The target is a DUF971 domain-containing protein from the Terrabacteria group.

Target sequence: MSPISEIVNPIGVELDETARVMRIRWDDGHLGEWRWTDLRRACPCALCAGEGNLPGVVTLETYLTPEQTTMERVKWIGRYALAPIWADGHDTGLFTYLRLREICQCAEHLPSTDDA

Starting antibody Fv, with the heavy and light chains each numbered sequentially: VH: QVQLLESGGKLVKPGGSLRLSCAASGFTFSKHFMIWIRQAPGKGLEWISYILGDNRYAIYADSLMGRFTISRDNAKNSLYLQMNSLRTEDTAVYYCAREKDVFVTPKFVIDIIDHWGQGTLVTVSS VL: DIVMTQSPLSLPVTPGEPASISCRSSQSVVNFNGNNMLEWYLQKPGQSPQLLIYLASNRASGVPDRFSGSGSGTDFTLKISRVEAEDAGVYYCMQSVQTPYTFGGGTKVEIK

In silico complex, binder last:
């Protein structure tokens, strides 16, 4: 099957403070959306996710404060990744465009009202 | 003041290996992304590699991937470039450089290369 | 890869006279926020490059106001309103809109 191997680029990025989501319009026409809380839980940095034999401090059960899940700004990194800058000062989690496409909450997902 | 000091450049034979170091001081090293750039004698500048805040995220020029490895040790304020299978065309002055945050809107930040080290000369010759 | 083309390759200038250096990219260097991802660097003889201008038109800290950058999209210009002896060196433009970052071939400014 032909892989979707071409790297897509954002042509618009929005932080919706009311809905608490980040939205990306991609150059292939797709509209991506991510809840801020879900992005913080998916933070790939060594502290949050763990490294080697050291466990991360963010798990599915970890309580995250409003400051930990409020995305104040986004840093554009190397033109292939975005790094959220959170209200608690955390800024070390880098999300590649590929990773963002993998974890996009696409419209095809059946609603799950209990998870968030 | 901000300082970047490269070391390790020397004469090596084709097929050899060499590890370059860059010692950083005068700023919080772990908060800055780092870059290797080289300049062959009498030639222009060529971007080699980009490393983000830790060793998980590194990007390489396509032609160099597989032979060179960028890494950092944030505890030692040091950046490294491991070069393997060296060729005569790898002869160059190698610079480390840092990036600095710039706000382009209140919500969006980018980086620019704002400071370069002095460079270290690598010569690959039989 | 984005090709960056500078002209002229060599620029002899009498002290006190203006200088102008052109940089053209093979495709737009504008990011999704409308910023021109273009920097200018000066490499003085025997030295490493130093930042002069970022985002096409912003002077870096400590850069004299005789340096100015302009342009957008694919065409950019660095101007020196009155060249001084310490301005001698090779000037490079660089795009940072996409990897690999690419540099122009350089413009050697000589003070006569």
């Amino acid at each position: 099957m032909s892989p979707i191997s071409e790297i897509v680029n954002p042509i618009g990025v929005e932080l919706d403070e009311t809905a608490r989501v980040m939205r990306i319009r991609w150059d292939d026409g797709h509209l991506g959306e991510w809840r801020w809380t879900d992005l913080r839980r998916a933070c790939p940095c060594a502290l949050c996710a763990g490294e080697g034999n050291l466990p991360g401090v963010v798990t599915l059960e970890t309580y995250l404060t409003p400051e930990q899940t409020t995305m104040e700004r986004v840093k554009w990194i190397g033109r292939y990744a975005l790094a959220p800058i959170w209200a608690d000062g955390h800024d070390t989690g880098l999300f590649t465009y590929l990773r963002l496409r993998e974890i996009c909450q696409c419209a095809e997902h059946l609603p799950s009202t209990d998870d968030a | 003041q901000v300082q970047l000091l490269e070391s390790g450049g020397k004469l090596v034979k084709p097929g050899g290996s060499l590890r370059l170091s860059c010692a950083a001081s005068g700023f919080t090293f772990s908060k800055h992304f780092m870059i290797w750039i080289r300049q062959a004698p009498g030639k222009g500048l060529e971007w080699i590699s980009y490393i983000l805040g830790d060793n998980r995220y590194a990007i390489y020029a396509d032609s160099l991937m597989g032979r060179f490895t960028i890494s950092r040790d944030n505890a030692k304020n040091s950046l490294y470039l491991q070069m393997n299978s060296l060729r005569t065309e790898d002869t160059a002055v190698y610079y480390c450089a840092r990036e600095k945050d710039v706000f382009v809107t209140p919500k969006f930040v980018i980086d620019i290369i704002d400071h370069w080290g002095q460079g270290t000369l690598v010569t690959v010759s039989s | 890869d984005i090709v960056m083309t500078q002209s002229p390759l060599s620029l002899p200038v009498t002290p006190g006279e203006p200088a102008s250096i052109s940089c053209r990219s093979s495709q737009s260097v504008v990011n999704f926020n409308g910023n021109n991802m273009l920097e200018w660097y000066l490499q003085k003889p025997g030295q490493s490059p130093q930042l002069l201008i970022y985002l096409a038109s912003n002077r870096a800290s400590g850069v004299p106001d005789r340096f100015s950058g302009s342009g957008s999209g694919t065409d950019f210009t660095l101007k020196i309103s009155r060249v001084e002896a310490e301005d001698a060196g090779v000037y490079y433009c660089m795009q940072s809109v996409q990897t690999p970052y690419t540099f122009g071939g350089g413009t050697k400014v000589e003070i006569k």

All structures and binding outcomes described here are computed predictions, not measurements.

Round 1 applies heavy K31F, Y57W and I110Y to the starting design, the initial reference. Heavy K31 grazes target D91, while heavy Y57 and I110 rest on target L94 and W76. The variant is predicted to bind less avidly than the reference. It has no reliable pose, so contacts cannot explain the decline.

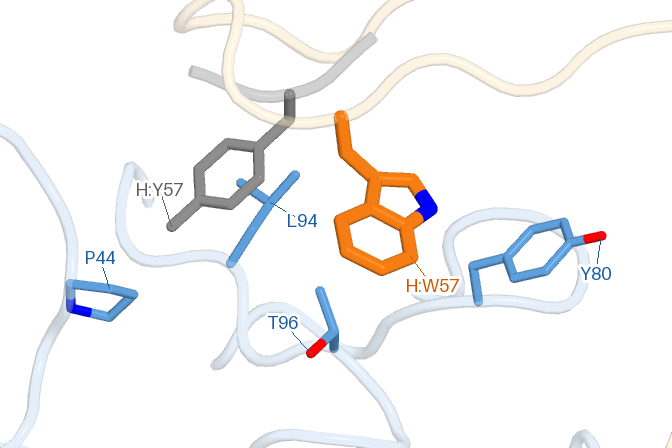
Heavy Y57W with target Y80 and L94, showing the old side chain in gray, the new in orange and target residues in blue. These views use one predicted model apiece and draw its polar contacts as dashes; only those that persist from model to model count as bonds in the text.

Round 2 combines heavy F33W with light N31I and F32W. Heavy F33 lies against target K75 and I77, both light residues touch target W76, and light F32 also covers target P10, I11 and V13. The combination is likely a wash. Heavy W33 and light I31 keep the same partners, while light W32 trades target W76 for G12, suggesting that larger rings add little here.

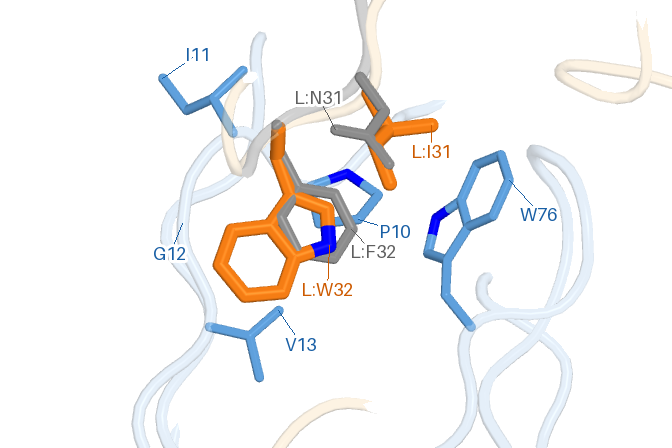
Light F32W and N31I with target P10 to V13 and W76.

Round 3 joins light F32W to heavy Y57T and K107M. Heavy Y57 touches target L94, and heavy K107 contacts target L15 and forms a salt bridge with target E17. The set is expected to be detrimental to binding. Heavy M107 retains the backbone hydrogen bond to target V74 but cannot pair charges, a plausible cost. Light W32 also loses target I11.

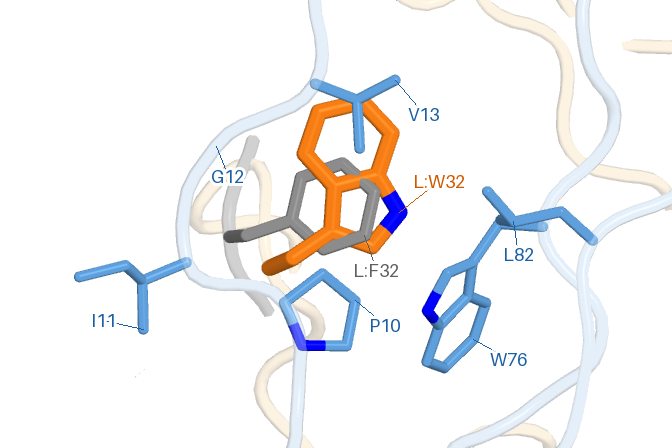
Light F32W with target P10, V13 and W76.

Round 4 introduces heavy R56I, K107S and I110P. The original residues respectively hydrogen-bond to the backbone of target P44, pair with target E17 and touch target W76. The prediction is a large regression from the reference. No dependable pose emerges, though proline may distort heavy CDR3 where it runs along the target's strand.

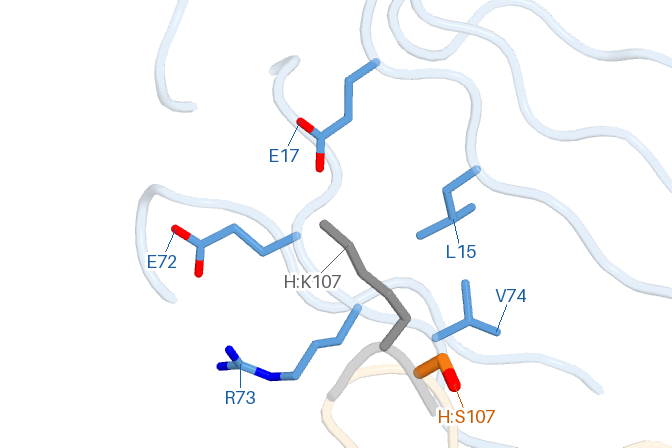
Heavy K107S, laid onto the earlier design's pose, with target L15, E17 and V74.

Round 5 tests heavy G53K and F103E with light F32M. Heavy G53 has no stable contact, heavy F103 leans on target R73, and light F32 covers the patch around target V13 and W76. This variant is predicted to bind more avidly and becomes the reference. Heavy E103 forms a salt bridge with target R73, and heavy K53 forms one with target D91 despite nearing the positive target K75. Light M32 additionally reaches target G12, I24 and L82. Charge pairing and a flexible nonpolar side chain may both help, but their effects cannot be separated.

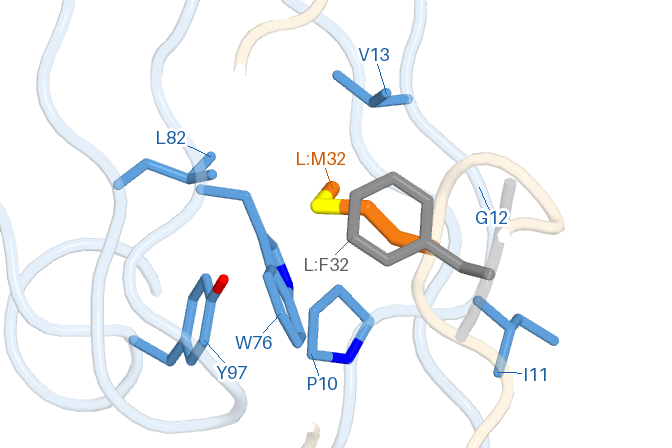
Light F32M with target P10 to V13, W76 and L82.

Round 6 makes heavy V109W with light S28E and M37L. Heavy V109 touches target R73 and K75, light S28 has a backbone hydrogen bond with target R79, and light M37 touches target W76. The substitutions are likely a setback. Heavy W109 keeps its partners, but both light positions disengage and heavy E103 loses its salt bridge, perhaps displaced by the bulky indole.

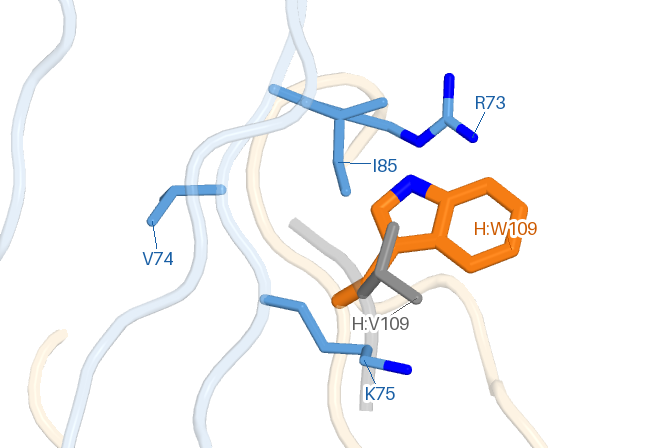
Heavy V109W with target R73, K75 and I85.

Round 7 brings heavy R56W and F108V together with light M37P. Heavy R56 contacts target P44 to A46 and E51, heavy F108 covers target V13, V74 and W76, and light M37 shares that tryptophan. The changes are expected to be strongly detrimental to binding. The pose is uncertain, so lost nonpolar coverage is only a possible cause.

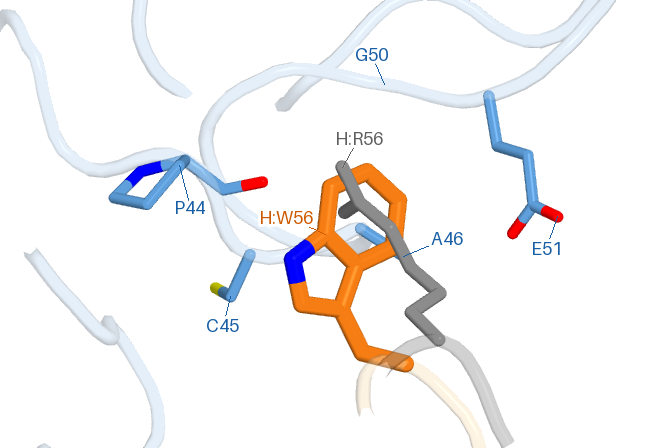
Heavy R56W with target P44, C45, A46 and E51.

Round 8 comprises heavy K53H, V109I and I110Y. The original residues respectively pair with target D91, lie over target R73 and K75, and touch target W76. The computed result is a steep regression. Heavy H53 exchanges the salt bridge for contact with target T92, the other two keep their partners, and light M32 loses target G12 and I24. Lost charge or added bulk may be responsible, although these modest shifts hardly explain so large a drop.

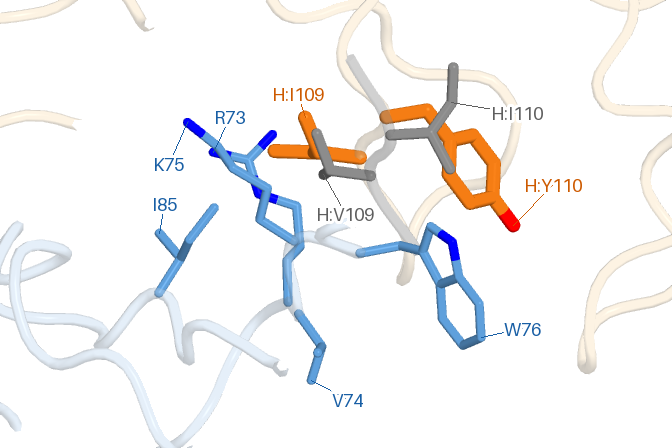
Heavy V109I and I110Y with target R73 to W76 and I85.

Round 9 combines heavy R56I and V109F with light M32Y. Heavy R56 bonds to target P44, heavy V109 pairs its backbone with target V74 and W76, and light M32 reaches target I24 and L82. The variant is predicted to bind far less avidly. It cannot be placed reliably; the new rings may crowd the interface.

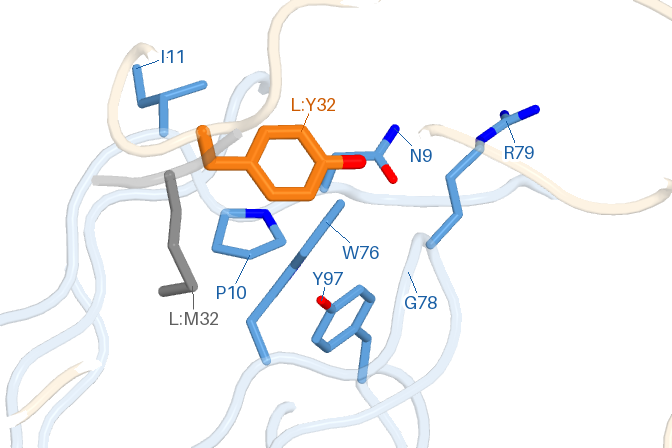
Light M32Y with target P10, I11, W76 and Y97.

Round 10 introduces heavy Y57H and K107Y with light N33F. Heavy Y57 touches target L94, heavy K107 pairs with target E17, and light N33 has no lasting partner. The set is likely an improvement and is carried forward as the reference. Light F33 now lies against target V13, V74 and W76, heavy Y107 hydrogen-bonds to target E17, and heavy H57 only brushes target Y80. Covering more nonpolar surface while keeping a polar partner for the glutamate plausibly accounts for the gain.

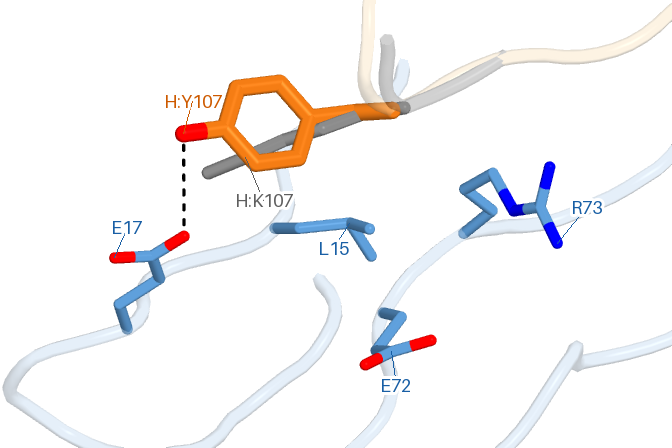
Heavy K107Y with target L15 and E17.

Round 11 tests heavy V104T, T105S and I110V. Of the original residues, only heavy I110 has a steady partner, target W76. The changes are expected to be neutral for binding, and the reference stands. Valine preserves that contact and the other two remain free, which probably explains the tolerance.

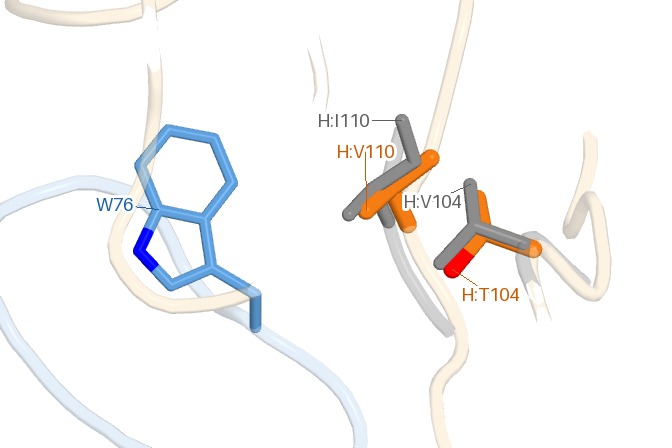
Heavy I110V and V104T with target W76.

Round 12 makes heavy D101T with light N31D and F33Y. Heavy D101 forms a salt bridge with target K75, and both light residues touch target W76. The prediction is a marked regression. No trustworthy pose results, but removing a charge partner and adding polarity at a hydrophobic patch could each be costly.

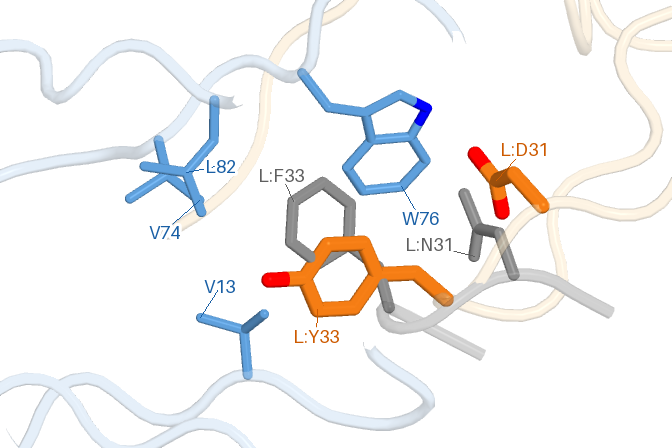
Light F33Y and N31D with target V13, V74 and W76.

Round 13 combines heavy R56K and D101S with light F33I. Heavy R56 now only grazes target E51, heavy D101 pairs with target K75, and light F33 covers target V13, V74 and W76. The variant is predicted to bind much less avidly. With the pose unresolved, the missing carboxylate and aromatic ring remain tentative explanations.

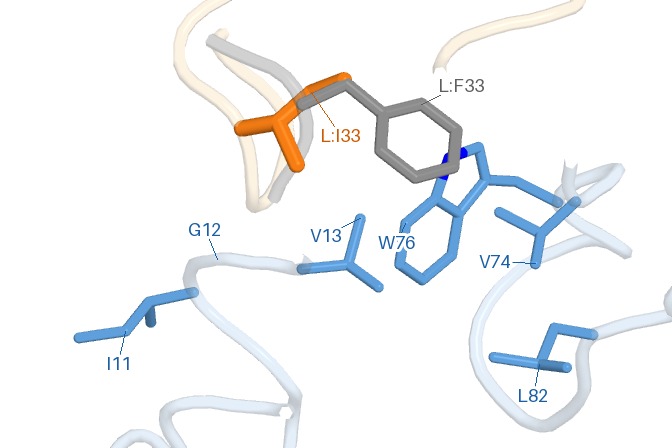
Light F33I with target V13, V74 and W76.

Round 14 applies heavy V109P with light M32I and V97F. Heavy V109 bonds to the backbone of target V74 and W76, light M32 fills the neighbouring nonpolar patch, and light V97 skims target W76 and R79. The set is likely a major setback. Its contacts cannot be assigned, but proline lacks an amide hydrogen and would presumably disrupt the backbone pairing.

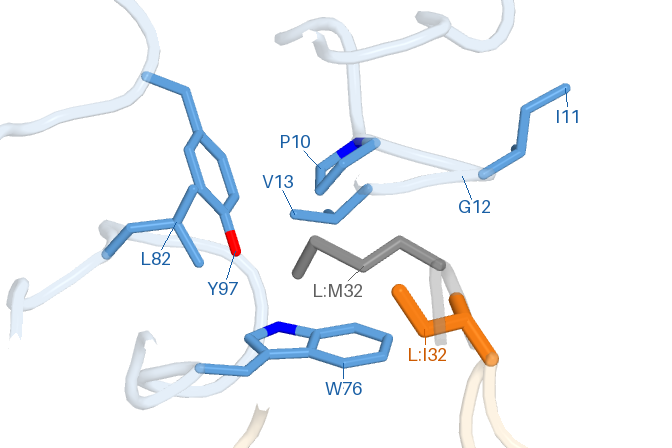
Light M32I with target P10, V13, W76 and L82.

The best design is that of round 10, carrying heavy G53K, Y57H, F103E and K107Y with light F32M and N33F. It is predicted to bind far better than the starting design, with moderate confidence in the modelled interface.

Final sequence: VH: QVQLLESGGKLVKPGGSLRLSCAASGFTFSKHFMIWIRQAPGKGLEWISYILKDNRHAIYADSLMGRFTISRDNAKNSLYLQMNSLRTEDTAVYYCAREKDVEVTPYFVIDIIDHWGQGTLVTVSS VL: DIVMTQSPLSLPVTPGEPASISCRSSQSVVNMFGNNMLEWYLQKPGQSPQLLIYLASNRASGVPDRFSGSGSGTDFTLKISRVEAEDAGVYYCMQSVQTPYTFGGGTKVEIK

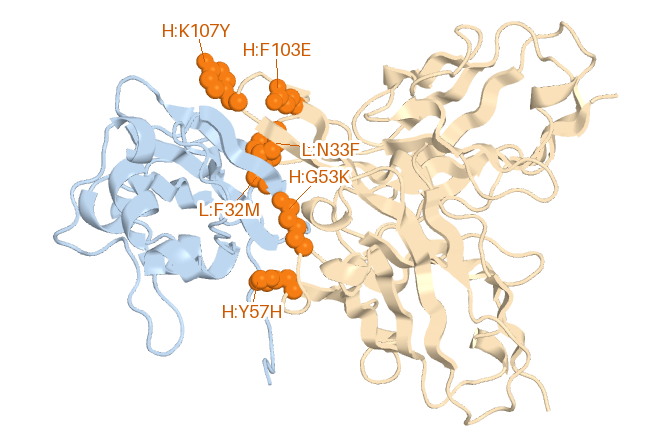
The whole final complex, with the target in pale blue, the binder in pale orange and side chains that differ from the start as orange spheres.

The predictions favor a binder built around target R73 to W76, although every round changes three residues and isolates none. Heavy Y107 and V109 pair with this strand's backbone, acidic heavy E103 meets target R73, and acidic heavy D101 and D111 meet target K75. The patch around target V13, V74 and W76 appears to suit nonpolar side chains: phenylalanine at heavy 108 and light 33, methionine at light 32 and 37, and isoleucine or valine at heavy 110. Target E17 seems best served by a long hydrogen-bond donor at heavy 107, while light S96 and Y101 hydrogen-bond to target R79. The predictions disfavor combinations that enlarge heavy V109, neutralize heavy D101, replace heavy R56, put tyrosine at heavy 110 or introduce proline at contact positions.